# Antibody Fv variants against a bacterial DUF1499 protein

The target was a bacterial DUF1499 domain-containing protein, possibly represented by a single domain. The site lay mostly on loops, where aromatic and proline side chains sat beside charged ones. All structures and outcomes were model predictions, so experiments might show different effects on binding.

Target sequence: MTRELPPCRFWPNCVSSRSDAAARQRIEPFALSGDPVAAFARLKALVKELPRTEIVTSSEDYLHAVCRTPRNFADDVEFRLHPEEGVIHVRSASRFGIGDIGVNRERVEAIRRRLQAT

Starting Fv: VH: QVQLVQSGAEVKKPGASVKVSCKASGYTFTNYPIHWVRQAPGQGLEWMGYIFANFGFTKYNEKFKGKATMTSDTSASTAYMELSSLRSDDTAVYYCARILSQRAGAFAYWGQGTTVTVSS VL: DIVMTQSPSTLSASVGDRVTITCKASQSIEEYLAWYQQKPGKAPKLLISDADTLQSGVPSRFSGSGSGTEFTLTISSLQPDDFATYFCQQDYLTSITFGQGTKLEIK

Computed backbone of the complex, before any changes:
């Protein structure tokens, strides 16, 4: 019923919370606490406030944002609410060409820390 | 128009090497990897790996590690694949290919193929 | 590696027939499957991406369906131009594999 985020596949600058993600691409999903709908709404609000970030698609269970690095490389950041698993899944990937290595992982971990502080 | 144009057919003896080129045009070369796919006579398709032109980042199918070496020349918008220590079972058509888009991994653009024949 | 198995290996059919080619994956690949047509001496031509997305310029008699481990390519009314070899391809994880091919021949 709930669709999964796409896998990283062969893209080199990509992190994914999917259980089948390769070790170099693996990152933890966001654990839900409290009401799943409210938790996802808090994530959406936080992402909207990030610097250099534009929301592309937002729905009850999905968020797609484009985040740009200071060097203006575009990264696609996607979240999907999975209340049946008790998590929000995440994927952060550089579009293509040379992205800043590690930026996708750092972004997701920074978002996680900010969510935990709320 | 995206185009991939490959170097011409090669006839080689066992033990030699060959370097196949794939010149790309119609798009920003560094925005997409170049994949290599082989097809032995009368056989199916085998994915060999890819190269991203910036920094020479490569991913090889394990079957071809040590056999194939992928490189590129960004100033020429050209990818290369070198096959070493050729054997008769390396006889095949070798294609370069590019994915449809940055969000899809299907190959929409193909070179015309380069026939490599290895015979004693 | 994810093994892609096509059936049948060879299919004989007449113009006007409805034909179906099956591709099975050794594990779920969700919808990350493509179909190609190849004629002798030519590079493969992409027909369908993401299991069911028909490519521009491909006749509407071609369609794809399936998800998970089983996928089909259907030609609703076979035309003379459709006699060729067909391949499926997955791009689900970090490696790419093709099915062994299905040769579609005139009966």
């Amino acid at each position: 019923m709930t669709r999964e985020l796409p896998p990283c596949r062969f893209w080199p600058n990509c992190v994914s919370s999917r259980s089948d993600a390769a070790a170099r691409q693996r990152i933890e999903p966001f654990a839900l606490s409290g009401d799943p709908v409210a938790a996802f709404a808090r994530l959406k609000a936080l992402v909207k406030e990030l610097p250099r970030t534009e929301i592309v698609t937002s729905s009850e269970d999905y968020l797609h944002a484009v985040c740009r690095t200071p060097r203006n490389f575009a990264d696609d950041v996607e979240f999907r609410l999975h209340p049946e698993e008790g998590v929000i899944h995440v994927r952060s990937a550089s579009r293509f060409g040379i992205g800043d290595i590690g930026v996708n992982r750092e972004r997701v971990e920074a978002i996680r820390r900010r969510l935990q502080a709320t | 128009q995206v185009q991939l144009v490959q170097s011409g057919a090669e006839v080689k003896k066992p033990g030699a090497s060959v370097k196949v080129s794939c010149k790309a045009s119609g798009y920003t070369f560094t925005n997409y990897p170049i994949h290599w796919v082989r097809q032995a006579p009368g056989q199916g398709l085998e994915w060999m790996g890819y190269i991203f032109a910036n920094f020479g980042f490569t991913k090889y199918n394990e079957k071809f590690k040590g056999k194939a070496t992928m490189t590129s020349d960004t100033s020429a918008s050209t990818a290369y694949m070198e096959l070493s220590s050729l054997r008769s079972d390396d006889t095949a058509v070798y294609y370069c290919a590019r994915i449809l888009s940055q969000r899809a991994g299907a190959f929409a653009y193909w070179g015309q193929g380069t026939t490599v024949t290895v015979s004693s | 590696d994810i093994v892609m198995t096509q059936s049948p290996s060879t299919l004989s059919a007449s113009v006007g027939d409805r034909v179906t080619i099956t591709c099975k994956a050794s594990q779920s690949i969700e919808e990350y499957l493509a179909w190609y047509q190849q004629k002798p001496g030519k590079a493969p031509k992409l027909l369908i991406s993401d299991a069911d997305t028909l490519q521009s310029g491909v006749p509407s008699r071609f369609s794809g369906s399936g998800s998970g481990t089983e996928f089909t390519l259907t030609i609703s009314s076979l035309q003379p131009d459709d006699f060729a070899t067909y391949f499926c391809q997955q791009d689900y994880l970090t490696s790419i594999t093709f099915g062994q091919g299905t040769k579609l021949e005139i009966k």

Numbering ran sequentially along each chain, not by an antibody scheme. Each design was made from and compared with the working design, initially the starting Fv.

## Design 1: VH Tyr50 to Asp, VH Phe55 to Trp

VH Tyr50 to Asp with VH Phe55 to Trp ranked lower. In CDR-H2, the tyrosine had touched target Phe10 and hydrogen-bonded to its backbone, while the phenylalanine lay against target Ile98. The variant could not be placed reliably. A charge beside Phe10 or the bulkier ring could have been responsible.

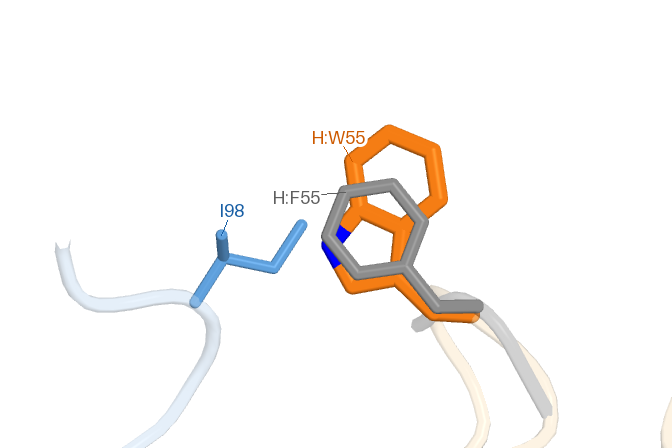
VH Phe55 to Trp, overlaid on the earlier pose near target Ile98, with the old side chain gray, the new one orange and target residues blue. Here and below, any dashes link polar atoms that lie close in one sampled model; the description keeps to bonds found in a majority of the models.

## Design 2: VH Gln102 to Ser, VL Thr94 to Gln

Pairing VH Gln102 to Ser with VL Thr94 to Gln came out behind in the prediction. The CDR-H3 glutamine had reached target Arg95 and Phe96, with a backbone hydrogen bond to Trp11, whereas the CDR-L3 threonine only grazed the target. Serine may have been too short, but the new pose was uncertain.

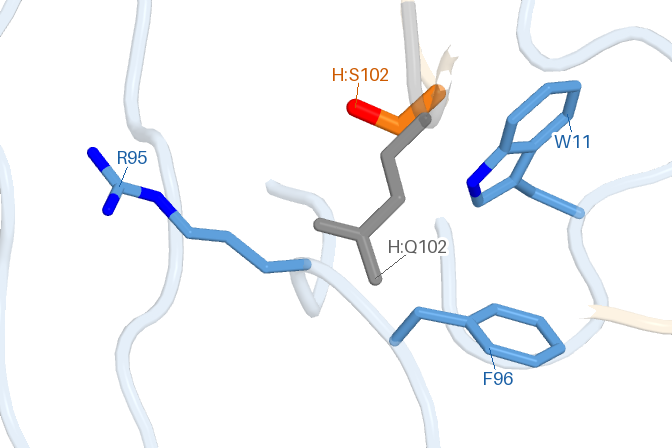
VH Gln102 to Ser, overlaid on the earlier pose near target Trp11, Arg95 and Phe96.

## Design 3: VL Leu93 to Glu

VL Leu93 to Glu made binding less likely, by the model. This CDR-L3 leucine had only brushed target Arg9, Phe10 and Asp20. No dependable pose emerged, so repulsion from Asp20 remained a guess.

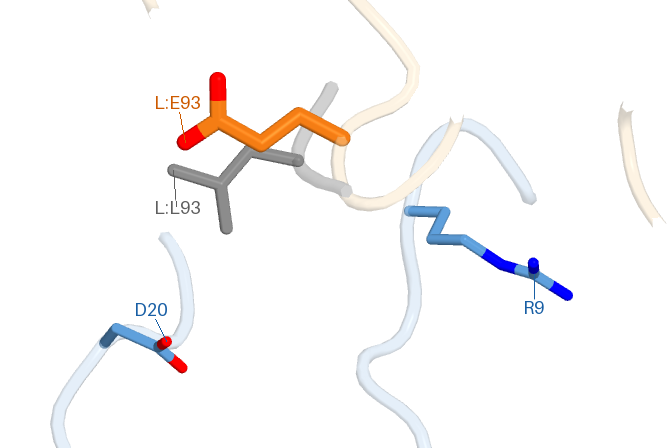
VL Leu93 to Glu, overlaid on the earlier pose near target Arg9 and Asp20.

## Design 4: VH His35 to Lys, VL Tyr92 to His

With VH His35 to Lys and VL Tyr92 to His, the design ranked lower. The CDR-H1 histidine had rested against target Phe10. The CDR-L3 tyrosine had touched target Pro7 and hydrogen-bonded to Arg18 and Asp20. A buried lysine or a shorter ring might have hurt, though the placement was too uncertain to tell.

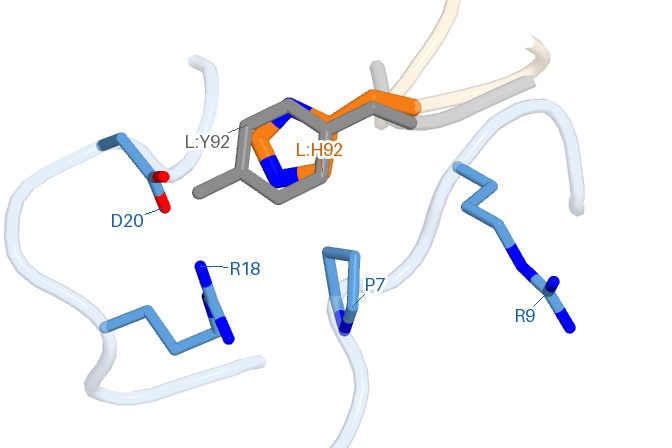
VL Tyr92 to His, overlaid on the earlier pose near target Pro7, Arg9, Arg18 and Asp20.

## Design 5: VL Asp91 to Arg

VL Asp91 to Arg was expected to give a weaker binder. The CDR-L3 aspartate had formed a salt bridge with target Arg9. Reversing its charge probably turned attraction into repulsion, although the variant yielded no trustworthy structure.

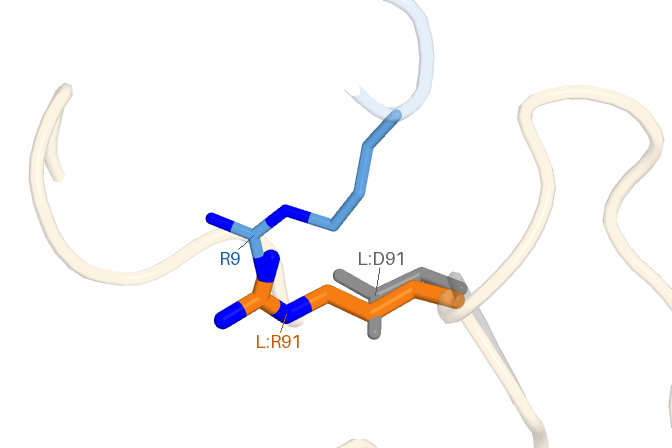
VL Asp91 to Arg, overlaid on the earlier pose near target Arg9.

## Design 6: VL Ile96 to Tyr

VL Ile96 to Tyr came out ahead in the prediction and gave the new working design. Both CDR-L3 side chains touched target Phe10, but the surroundings changed. VH Pro33 now met Phe10, and VH Asn31 and Tyr32 engaged target Trp11. Hydrogen bonds from VH Tyr50 to Phe10 and VH Gln102 to Trp11 disappeared, as did contact between VH Phe52 and target Pro12. The larger ring may have nudged the target loop toward CDR-H1.

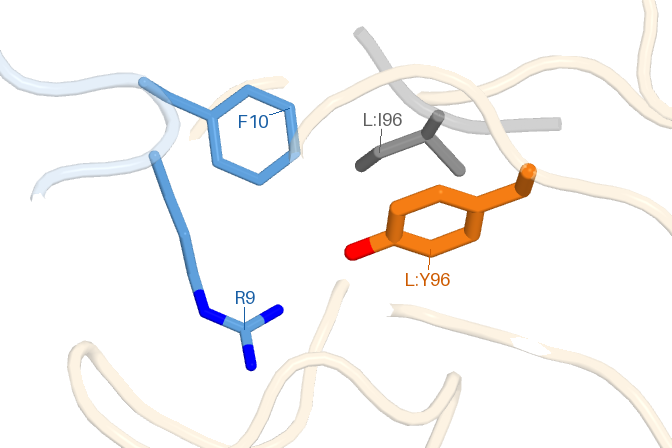
VL Ile96 to Tyr beside target Arg9 and Phe10.

## Design 7: VL Glu30 to Arg, VL Tyr92 to Arg

Together, VL Glu30 to Arg and VL Tyr92 to Arg ranked higher and were carried forward. In CDR-L1, the glutamate had paired with target Arg18 but sat near the like-charged Glu4. Its replacement formed a salt bridge with Glu4 and a hydrogen bond to the target Thr2 backbone. At VL position 92, a hydrogen bond to target Asp20 became a salt bridge, though close to the positive Arg18. Better charge matching plausibly helped, but neither edit was isolated.

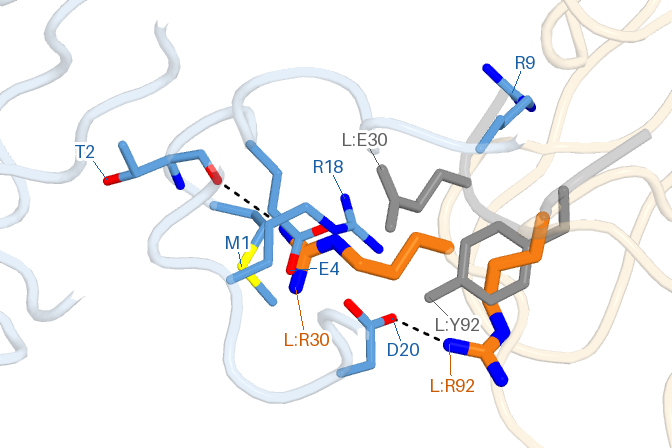
VL Glu30 to Arg and VL Tyr92 to Arg near target Thr2, Glu4, Arg18 and Asp20.

## Design 8: VH Gln102 to Ser, VL Thr94 to Gln

Repeated on this working design, VH Gln102 to Ser with VL Thr94 to Gln ranked far lower. Serine still touched target Trp11 but lost contact with Arg95 and Phe96, and the hydrogen bonds to the Ser94 and Phe96 backbones. The VL threonine had sat against target Arg9 and Phe10, whereas glutamine only skimmed Arg9. Both losses could have contributed.

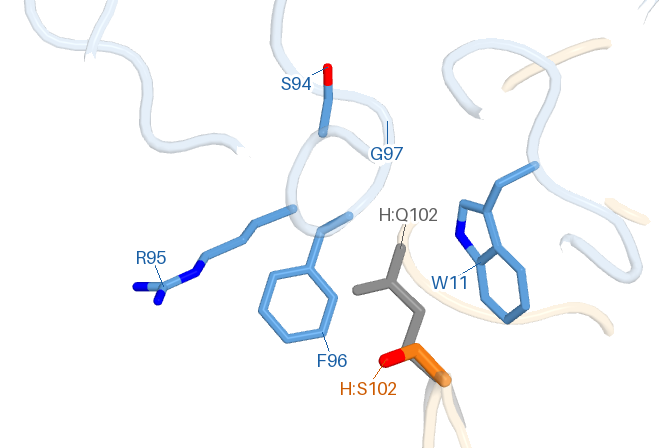
VH Gln102 to Ser beside target Trp11, Ser94, Arg95 and Phe96.

## Design 9: VL Arg92 to Asn, VL Thr94 to Met

The model rated VL Arg92 to Asn with VL Thr94 to Met less likely to bind. Asparagine gave up the salt bridge to target Asp20, and methionine kept contact with target Phe10 but not Arg9. VH Phe57 also left target Pro12, and VH Gln102 lost its hydrogen bond to target Phe96, suggesting a wider loosening.

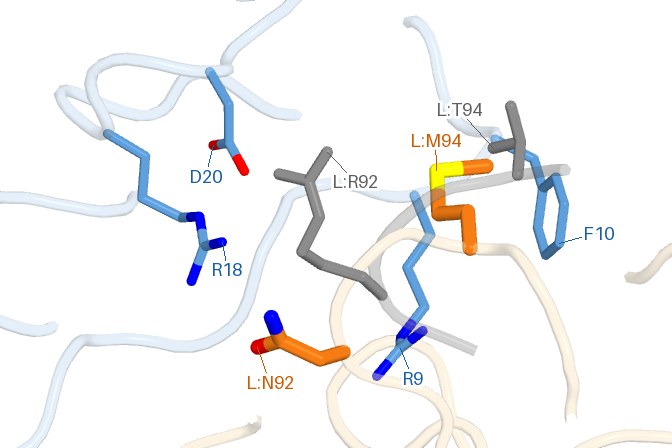
VL Arg92 to Asn and VL Thr94 to Met near target Arg9, Phe10, Arg18 and Asp20.

## Design 10: VL Arg92 to Trp, VL Tyr96 to Val

VL Arg92 to Trp plus VL Tyr96 to Val fell behind in the prediction. Tryptophan lay against target Arg18 without bridging to Asp20. Valine contacted target Phe10, which the tyrosine by then only grazed, yet VH Asn31 lost its hydrogen bond to target Trp11. Despite new CDR-H2 contacts, the pair may have partly undone the arrangement from design 6.

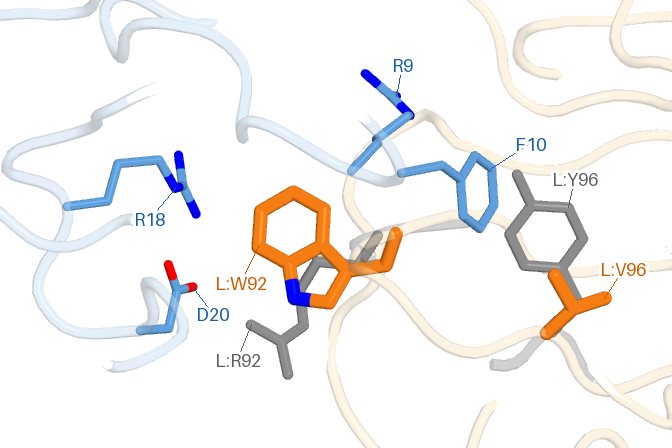
VL Arg92 to Trp and VL Tyr96 to Val near target Arg9, Phe10, Arg18 and Asp20.

## Design 11: VL Arg30 to Glu, VL Arg92 to Leu

VL Arg30 to Glu with VL Arg92 to Leu was expected to bind more strongly and became the working design. The restored glutamate paired with target Arg18 again, despite nearby Glu4 and Asp20. Leucine lost the Asp20 salt bridge but removed a positive charge beside Arg18, and its backbone hydrogen-bonded to target Arg9. VL Tyr96 also settled back against target Phe10. A better-seated CDR-L3 may have outweighed the lost charge pairs.

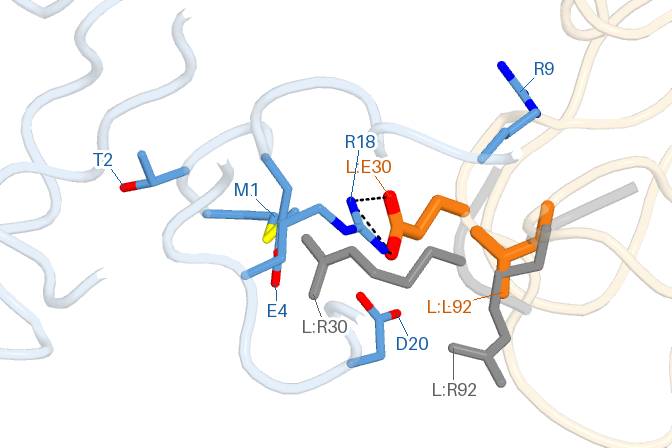
VL Arg30 to Glu and VL Arg92 to Leu near target Glu4, Arg9, Arg18 and Asp20.

## Design 12: VH Gly105 to Lys

VH Gly105 to Lys ranked far lower. This CDR-H3 glycine had made only glancing contact with target Arg9, and the variant found no convincing position. A long, positive side chain may have crowded the interface or repelled that arginine.

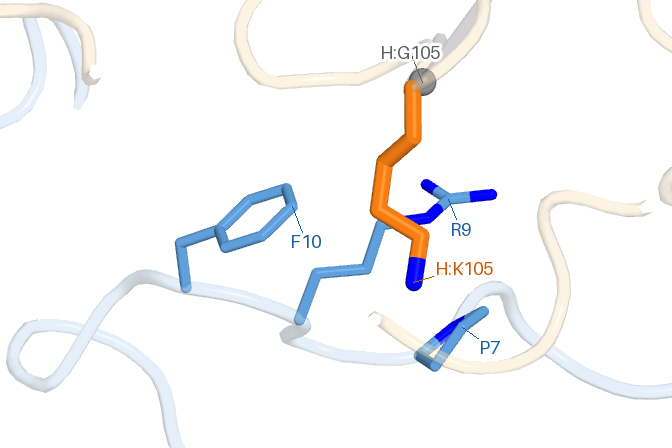
VH Gly105 to Lys, overlaid on the earlier pose near target Pro7, Arg9 and Phe10.

## Design 13: VH Phe52 to Ala, VH Phe55 to Tyr

After VH Phe52 to Ala and VH Phe55 to Tyr, binding was far less likely, by the model. VH Phe52 had covered target Phe10 and Trp11, and VH Phe55 had met target Pro12. Removing a ring was a plausible cause, but the pose was unresolved and the added hydroxyl could also have mattered.

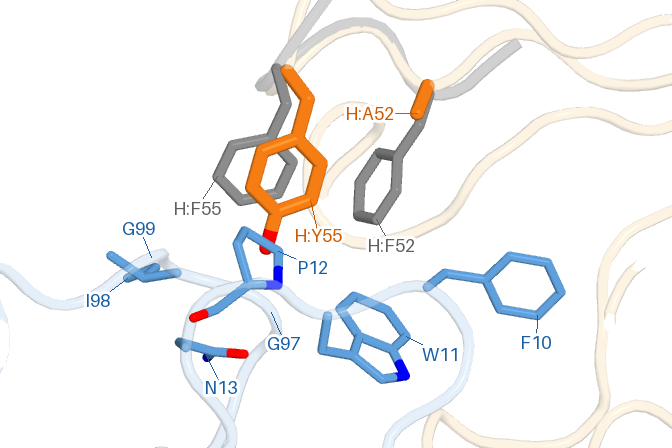
VH Phe52 to Ala and VH Phe55 to Tyr, overlaid on the earlier pose near target Phe10, Trp11 and Pro12.

## Design 14: VH Phe55 to Leu, VL Asp91 to Thr

VH Phe55 to Leu with VL Asp91 to Thr came out far behind in the prediction. Leucine retained contact with target Pro12 and added Ile98. Threonine kept the backbone hydrogen bond to target Arg9 but lost the salt bridge, and neighboring VL Leu92 and Leu93 lost contacts too. The missing charge seemed the likelier cause, consistent with design 5, though it was not isolated here.

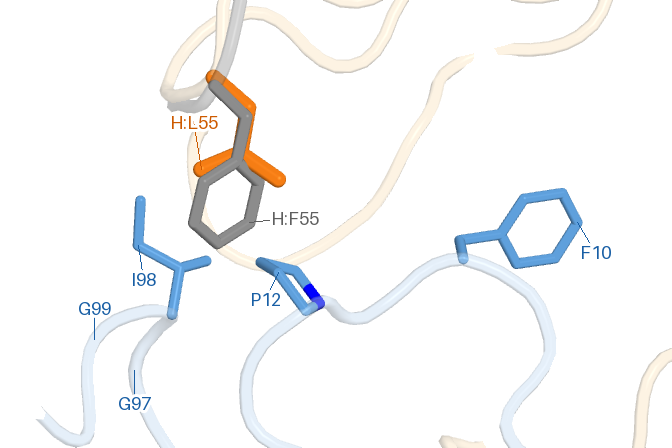
VH Phe55 to Leu near target Phe10, Pro12 and Ile98.

## Design 15: VH Gln102 to Leu, VH Gly105 to Trp

Combining VH Gln102 to Leu and VH Gly105 to Trp gave a much weaker predicted binder. The Fv adopted a different pose, with leucine against target Ile98 and Ile101, and tryptophan against target Pro12, Arg24 and Ile101. Lost glutamine hydrogen bonds, added bulk or both may have displaced CDR-H3.

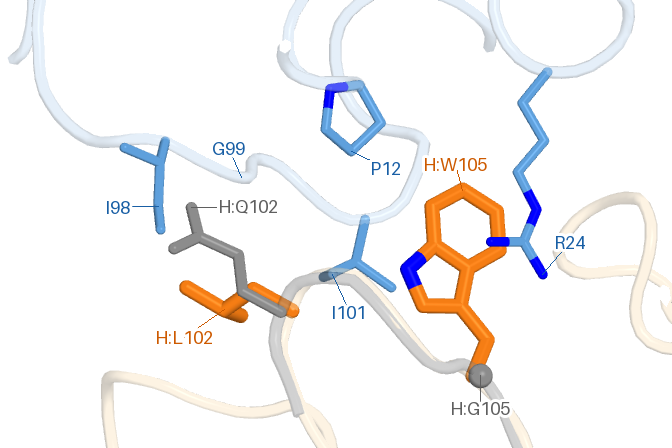
VH Gln102 to Leu and VH Gly105 to Trp near target Pro12, Arg24, Ile98 and Ile101, with the old binder overlaid on the new pose.

## Design 16: VL Tyr32 to Asp

The design carrying VL Tyr32 to Asp ranked far lower. This CDR-L1 position traded contact with target Pro7 for a salt bridge to Arg9. The pose shifted, costing hydrogen bonds from VH Arg103 to target Arg9 and VH Gln102 to target Ser94. The new charge pair apparently could not offset that disruption.

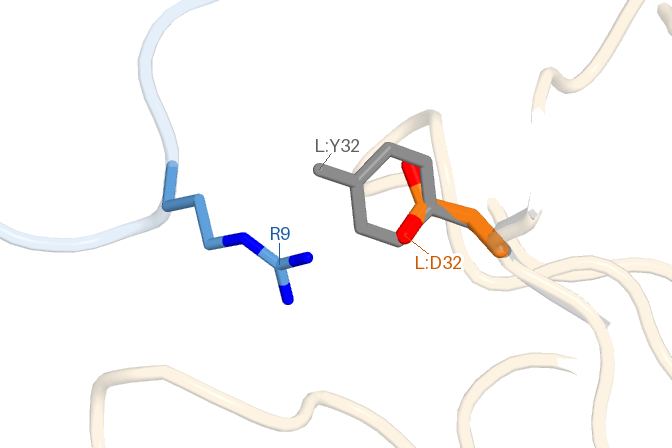
VL Tyr32 to Asp beside target Arg9, with the old binder overlaid on the new pose.

## The resulting Fv

Design 11 was the best overall and ranked far higher than the start, with a moderately confident predicted interface. Its net edits were VL Tyr92 to Leu and VL Ile96 to Tyr.

Final Fv: VH: QVQLVQSGAEVKKPGASVKVSCKASGYTFTNYPIHWVRQAPGQGLEWMGYIFANFGFTKYNEKFKGKATMTSDTSASTAYMELSSLRSDDTAVYYCARILSQRAGAFAYWGQGTTVTVSS VL: DIVMTQSPSTLSASVGDRVTITCKASQSIEEYLAWYQQKPGKAPKLLISDADTLQSGVPSRFSGSGSGTEFTLTISSLQPDDFATYFCQQDLLTSYTFGQGTKLEIK

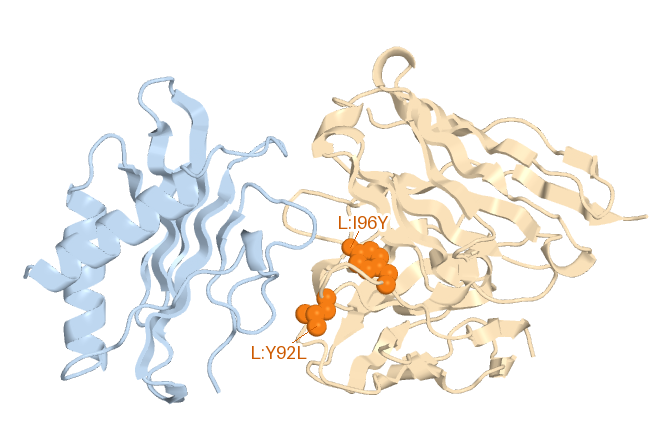
The final complex, with the target pale blue, the binder pale orange and the changed side chains, VL Leu92 and Tyr96, as orange spheres.

## What the predictions favored

The predictions favored a largely aromatic enclosure around target Phe10, Trp11 and Pro12, built from VH Tyr32, Pro33, His35, Tyr50, Phe52, Phe55, Phe57 and Ile99, with tyrosine preferred over isoleucine at VL position 96. Beside it, they favored an acid at VL position 91 for target Arg9, and a glutamine at VH position 102 to reach the target backbone at Ser94 and Phe96. VH Arg103 paired with target Glu78 but was never varied.

At the charged edge, the best combination was VL Glu30 facing target Arg18, with a neutral leucine at VL position 92. Keeping VL Tyr32 against target Pro7, VL Leu93 and the compact VH Gly105 also beat the charged alternatives.

By the model, the things to avoid were removing the acid at VL position 91, adding bulk at VH position 105 and trading a well-seated ring for an extra salt bridge. Paired edits also argued, less directly, against stripping CDR-H2 rings, shortening VH Gln102 or enlarging VL Thr94.